A two-helix minibinder against crystal protein ET79

A methionine lies on a strand of crystal protein ET79 from Burkholderia, offering a flexible, nonpolar side chain on a largely polar surface. The site around it was the target of a 69-residue minibinder.

Target sequence: MAARSVIAKFTNNTKFVLTLDKSSVQLEIGQWVTSPPDQILPGDVGQWESESDSYDTGTQGNLRYQFFDQSTSNVYVNWMDPFSAESHYSIECDAGGFKVGHDGSNDRNATVDYYINEA

Starting binder: SLEEIYKELASIYYAIFRMIHANDKAHGNATDTPLDKKLQKKKKIVAKLMIIVDKMIGKQKAEEEEAQQ

Modelled complex:
Amino acid sequence: MAARSVIAKFTNNTKFVLTLDKSSVQLEIGQWVTSPPDQILPGDVGQWESESDSYDTGTQGNLRYQFFDQSTSNVYVNWMDPFSAESHYSIECDAGGFKVGHDGSNDRNATVDYYINEA
Amino acid sequence: SLEEIYKELASIYYAIFRMIHANDKAHGNATDTPLDKKLQKKKKIVAKLMIIVDKMIGKQKAEEEEAQQ
């Protein structure tokens, strides 16, 4: 029914709990199908989904998860699935010792697999 | 081109996103500073422009398909 949708699956391959910073959550374009989970435990996969809110738009958002490893570290997740332009996804971590990445398709209804691993 | 304009807007959007996070980190990961509010407003404006350009790209592709028939 929605013109565009993004299912984000965020795999936590670290020993740390990822806690959602609720004040960081932005859904610039679209509406939530499933809101981001408050926490993603070690070894777990967190999942959320946004979709377009009209027939000729995409969906776009960003958020951050935080974890404590001697200090607070941040993981920033972005998804951008426009109606006509090329899709773009990114994930960044501001701490050393971790590797982040994503894998996904440029499909109208995308599933994007984000991950964080210990380096 | 419209695709180039969209890419520049996306680049600006991500730059603002990163500036917000750098500012938040410099202030104990606070997310409600005056600069954060200004940057959030600019980020929203850029997102609106991206929507407009995205729609223009869709129109351009439709016109190109018609011209090829």

All structures and changes in binding described here were computed, and none was measured.

In the starting model, the binder's first helix laid Y6, Y13 and Y14 against that methionine, target M80, while binder F17 and H21 met target Y76. The second helix ran past target E28 and I29 to the target loop spanning P82 to A85. Each mutant carried one change to the running best, which at first was the starting binder.

The first change, A47R, replaced a second-helix alanine that rested on target E28. With this change made, binding was predicted to be comparable, and alanine stayed. The arginine only grazed target I29 and Q60. It formed no salt bridge with the nearby glutamate, which may be why the added charge brought nothing.

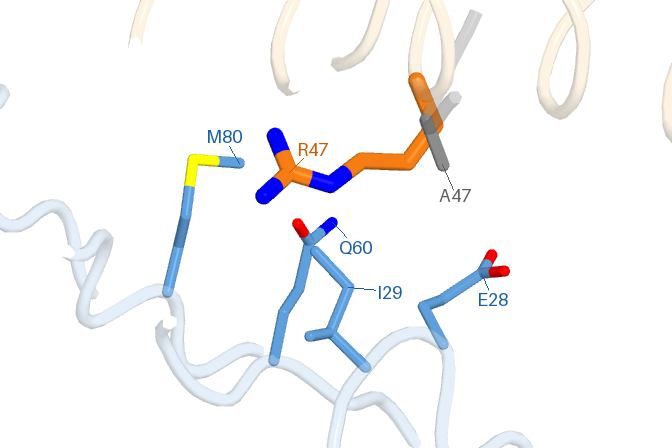
A47R is shown with target E28, I29, Q60 and M80, with the old side chain in gray, the new one in orange and the target's residues in blue. The close-ups each come from a single predicted structure, whose polar contacts are dashed; the text counts only contacts that most of the models share.

D54V altered a second-helix aspartate that lay against target P82, F83 and S84 and hydrogen-bonded to the backbone of F83, S84 and A85. This mutant was expected to bind far less avidly than the running best and was dropped. The valine could not be placed reliably, so its contacts were unknown. A carboxylate can accept hydrogen bonds from successive backbone NH groups, whereas valine's side chain cannot, and the change probably removed an anchor.

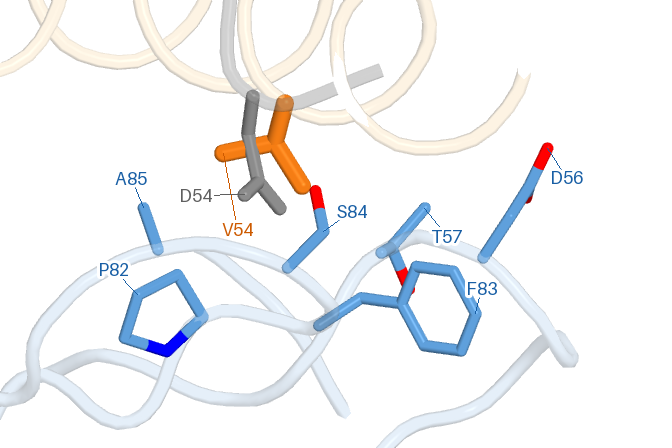
D54V is shown with target D56, T57 and P82 to A85.

In the first helix, H21R replaced the histidine lying against target Y76. Under this change, predicted affinity held steady, and histidine was retained. The arginine kept the tyrosine contact and formed a salt bridge with target E92, while binder Y14 gained a hydrogen bond to target H88. An exposed ion pair may have repaid little more than the cost of displacing water and ordering a long side chain.

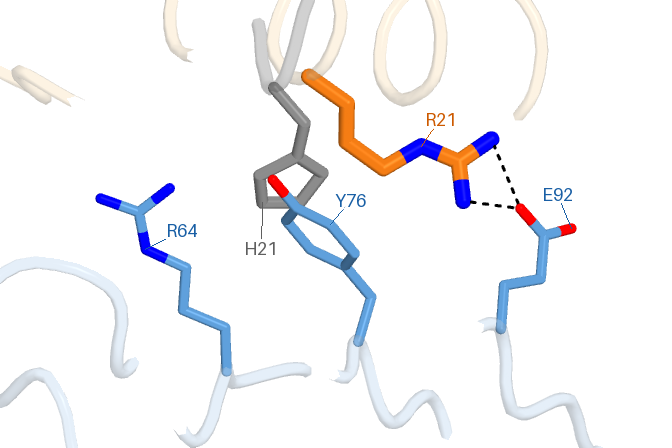
H21R is shown with target R64, Y76 and E92.

A turn farther along, D24Q replaced an aspartate that only brushed target R64. When this change was made, modelled binding rose sharply, and the mutant became the running best. The glutamine hydrogen-bonded to both R64 and Y76 of the target. Although aspartate would seem the natural partner for arginine, the longer amide apparently reached groups that the short acid could not.

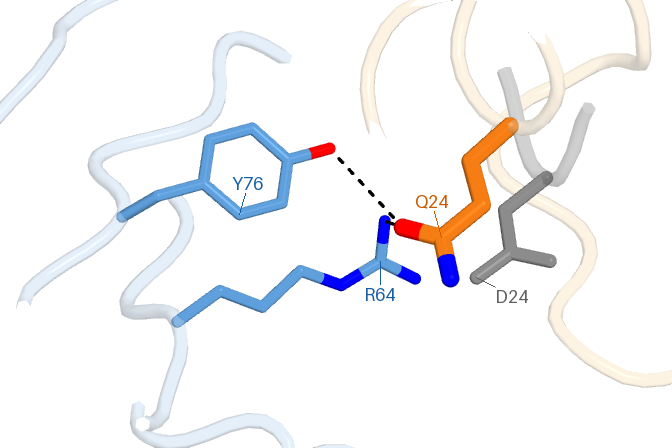
D24Q is shown with target R64 and Y76.

A47V put a small branched side chain in place of the second-helix alanine resting on target E28. Compared with the running best, it produced equivalent predicted binding and was set aside. The valine touched both E28 and I29 of the target, but other contacts shifted. Among these shifts, binder Y13 left target E28 and bonded to target N78, and binder Q24 lost its bond to target Y76. Gains and losses may have cancelled.

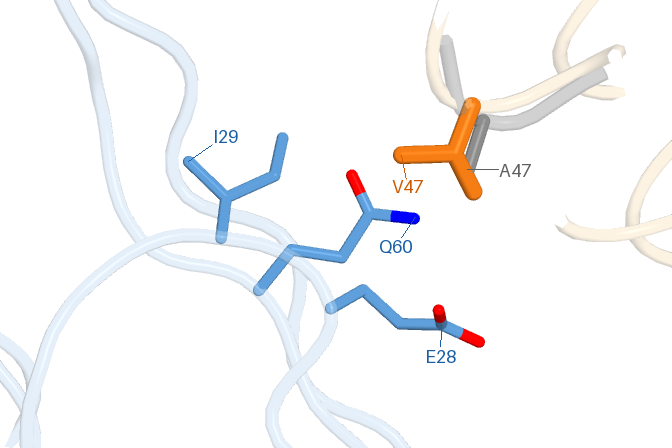
A47V is shown with target E28, I29 and Q60.

D54S exchanged the aspartate that held the backbone of target F83, S84 and A85 for a smaller polar residue. With serine there, binding was predicted to be poorer, and aspartate stayed. The serine still bonded to the backbone of F83 and S84, but lost the bond to A85 and the close packing against the loop. Binder Q24 also lost its bond to target Y76. A neutral hydroxyl seemed able to do only part of the carboxylate's work.

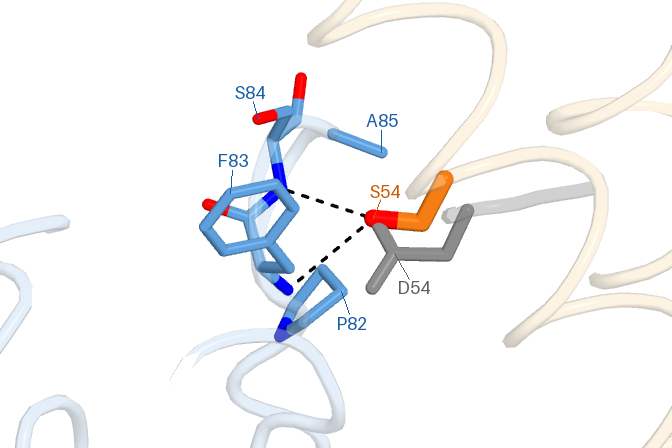
D54S is shown with target P82, F83, S84 and A85.

A10V enlarged a first-helix alanine that had no consistent contact with the target. The mutant was expected to bind more avidly than the running best, and V10 was carried forward with Q24. The valine settled against target M80 and H88. Its two extra methyl groups probably filled a space that alanine had left open, burying more nonpolar surface.

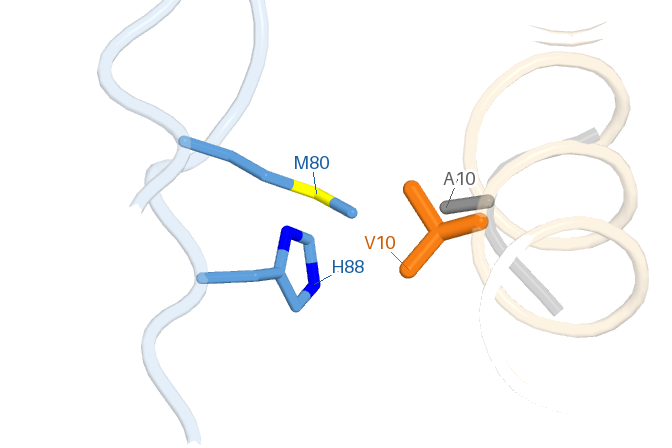
A10V is shown with target M80 and H88.

Nearby, K7R replaced a lysine in marginal contact with target E86. Under this change, computed affinity was essentially unaltered, and lysine remained. The arginine found no lasting partner on the target, which suggested that neither basic side chain was well placed to use the glutamate.

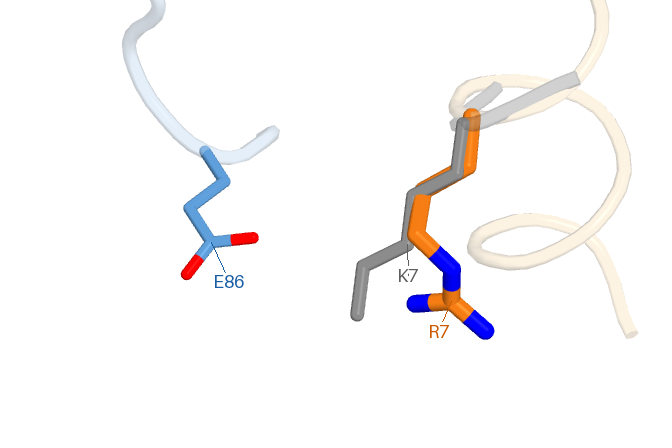
K7R is shown with target E86.

M50Y introduced an aromatic ring where a second-helix methionine lay against target M80. Making this change lowered predicted binding greatly, and it was discarded. The tyrosine still touched M80 and added packing and a hydrogen bond with target Q60. Elsewhere, however, binder Y14 lost contact with target S90, binder F17 with target Y76, and binder K44 its salt bridge with target E28. The rigid ring may have disturbed the seating of both helices where a pliable methionine had fitted.

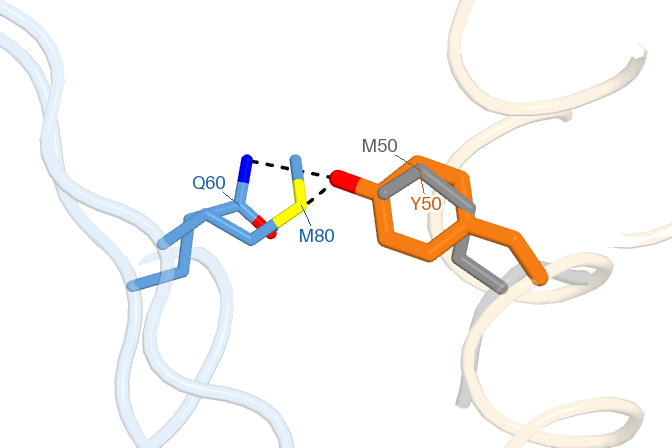
M50Y is shown with target Q60 and M80.

A47V was then made in the binder carrying V10, where the alanine still rested on target E28. Compared with the running best, it produced tighter predicted binding and was kept. The valine again spanned target E28 and I29, plausibly adding nonpolar contact. This time the earlier losses at binder Y13 and Q24 did not appear, although binder Y14, F17 and K43 gave up contacts of their own. V10 may have altered how the binder accommodated the change, but the contacts did not fully explain the different outcomes.

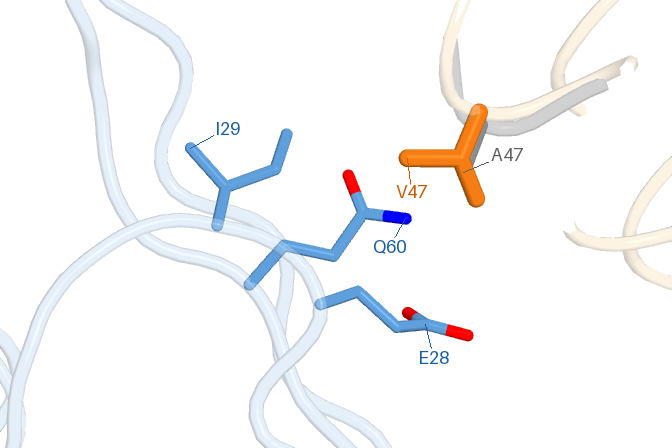
A47V is shown with target E28, I29 and Q60.

Far along the second helix, K61R replaced a lysine that hydrogen-bonded to the backbone of target S84. With this change made, binding was predicted to be comparable, and lysine stayed. Arginine made the same bond, so either donor appeared adequate. A new bond between binder H21 and target E92 brought no evident benefit.

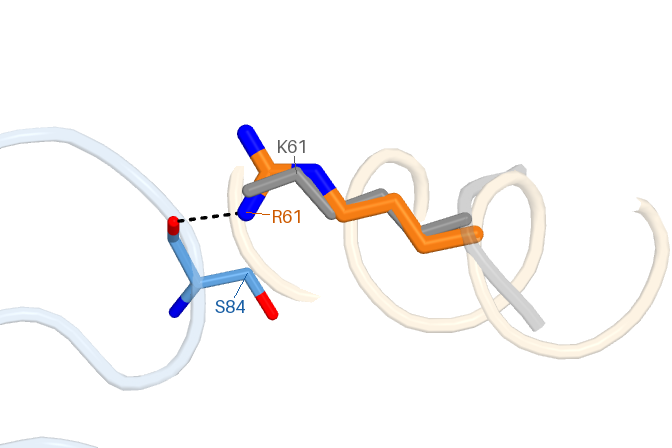
K61R is shown with target S84.

H21M placed a nonpolar chain where the first-helix histidine met target Y76. This mutant was expected to bind about as well as the running best and was not adopted. The methionine lay against target Y76 and E92, while binder F17 regained target Y76 and binder Y14 lost a hydrogen bond to target N78. Histidine, arginine and methionine all covered the tyrosine, which may have been all that this position required.

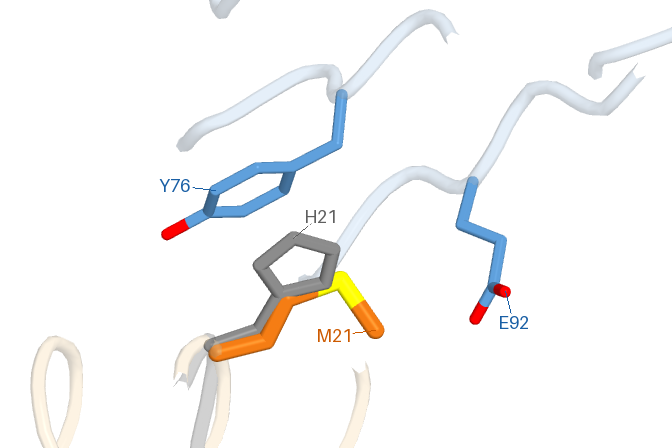
H21M is shown with target Y76 and E92.

K25H removed a first-helix lysine that engaged target D94 through packing, a salt bridge and a hydrogen bond to its backbone. Under this change, predicted affinity held steady, and the running best stood. The histidine scarcely reached D94. The lysine's interactions, on a loop at the edge of the site, were perhaps worth little in competition with water.

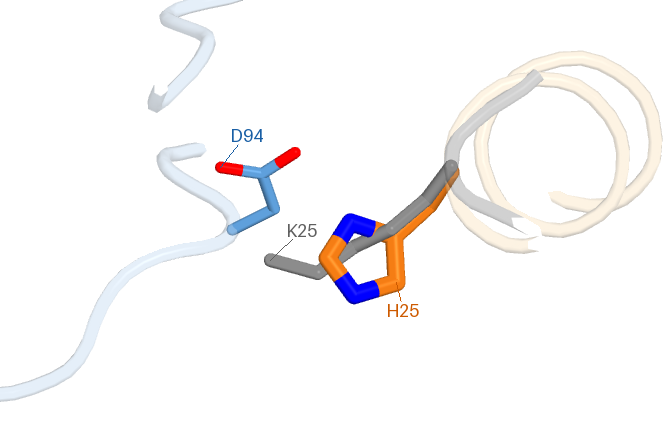
K25H is shown with target D94.

Y14K replaced a first-helix tyrosine that lay across target N78, M80 and S90 and hydrogen-bonded to N78. When this change was made, modelled binding fell, so tyrosine was retained. The lysine kept only a glancing contact with S90, and a restored salt bridge from binder K44 to target E28 did not compensate. A slender, charged chain was probably a poor substitute for a broad ring over the target's strands.

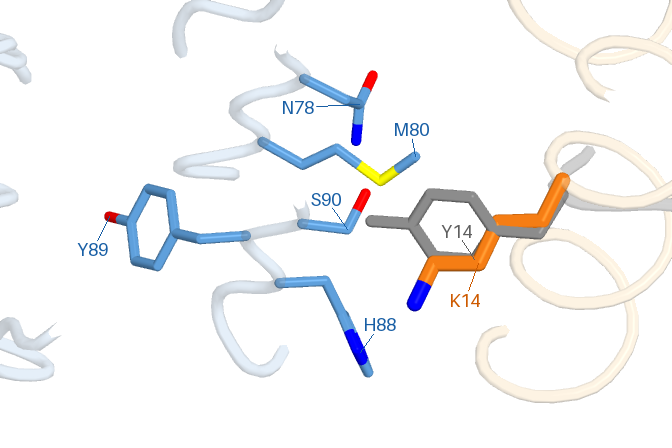
Y14K is shown with target N78, M80, H88, Y89 and S90.

In the second helix, I57L exchanged an isoleucine touching target S84 and A85 for its isomer. Compared with the running best, it gave equivalent computed binding and was not carried forward. The leucine touched only A85, while contacts appeared elsewhere, including binder Y14 with target H88. The exact branching seemed to matter little beside this loop.

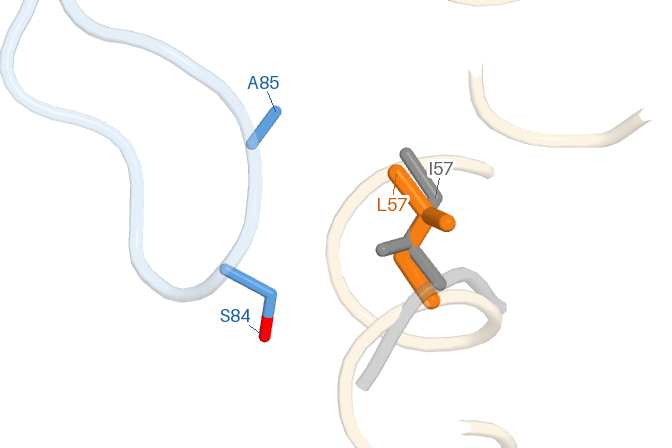
I57L is shown with target S84 and A85.

Y6D put a short acid in place of the first-helix tyrosine that now rested on target P82 and A85. With aspartate there, binding was predicted to be comparable, and tyrosine stayed. The aspartate merely skirted target A85 and E86. Binder V10 lost contact with target M80, and binder Y14 gained contact with target H88. These contacts did not readily explain why so large a change was tolerated.

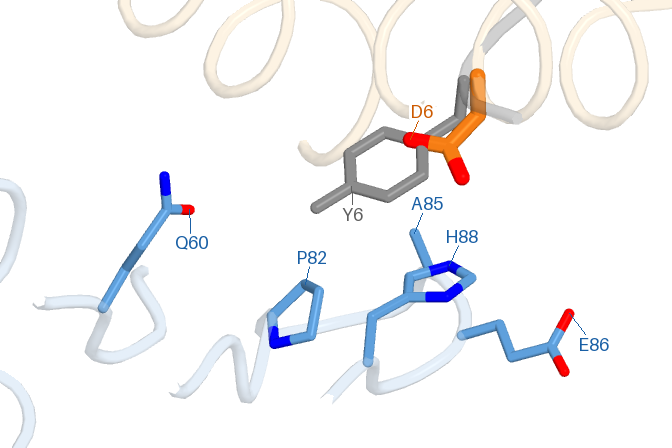
Y6D is shown with target Q60, P82, A85, E86 and H88.

K55M replaced a second-helix lysine that formed a salt bridge with target D56. The mutant was expected to bind about as well as the running best, and lysine was kept. The methionine hardly touched D56, while binder Y14 again picked up target H88. As at binder position 25, an ion pair with a target loop appeared dispensable.

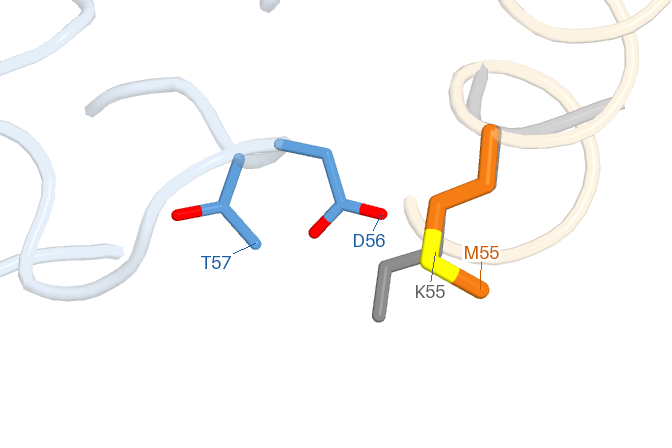
K55M is shown with target D56 and T57.

The best design overall carried A10V, D24Q and A47V. It was predicted to bind far better than the starting binder, and its interface was modelled with confidence.

Final binder: SLEEIYKELVSIYYAIFRMIHANQKAHGNATDTPLDKKLQKKKKIVVKLMIIVDKMIGKQKAEEEEAQQ

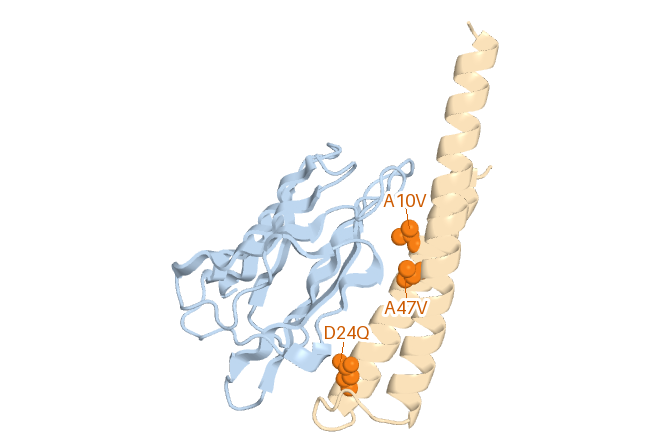
The whole final complex is shown with the target in pale blue, the binder in pale orange and the side chains changed by A10V, D24Q and A47V as orange spheres.

The predictions favored a closely fitted core around target M80, flanked by well-placed hydrogen bonds. In the core, they preferred valine to alanine at binder position 10, an aromatic ring to lysine at 14, and a flexible methionine to tyrosine at 50. Binder Y13 and F17 also lay on the target's strands but were never varied. Valine at binder position 47 reached target I29, though its benefit appeared only with V10 present. On one flank, binder position 54 called for aspartate to hold the backbone of target F83 to A85. On the other, binder position 24 did far better with a glutamine long enough to bond to target R64 and Y76.

Binder positions 6, 7, 21, 25, 55, 57 and 61 tolerated the single changes tried, and adding or removing a peripheral salt bridge made little predicted difference. What the predictions counselled against was removing the carboxylate at 54, crowding position 50 with a rigid ring, or trading the ring at 14 for a charged chain.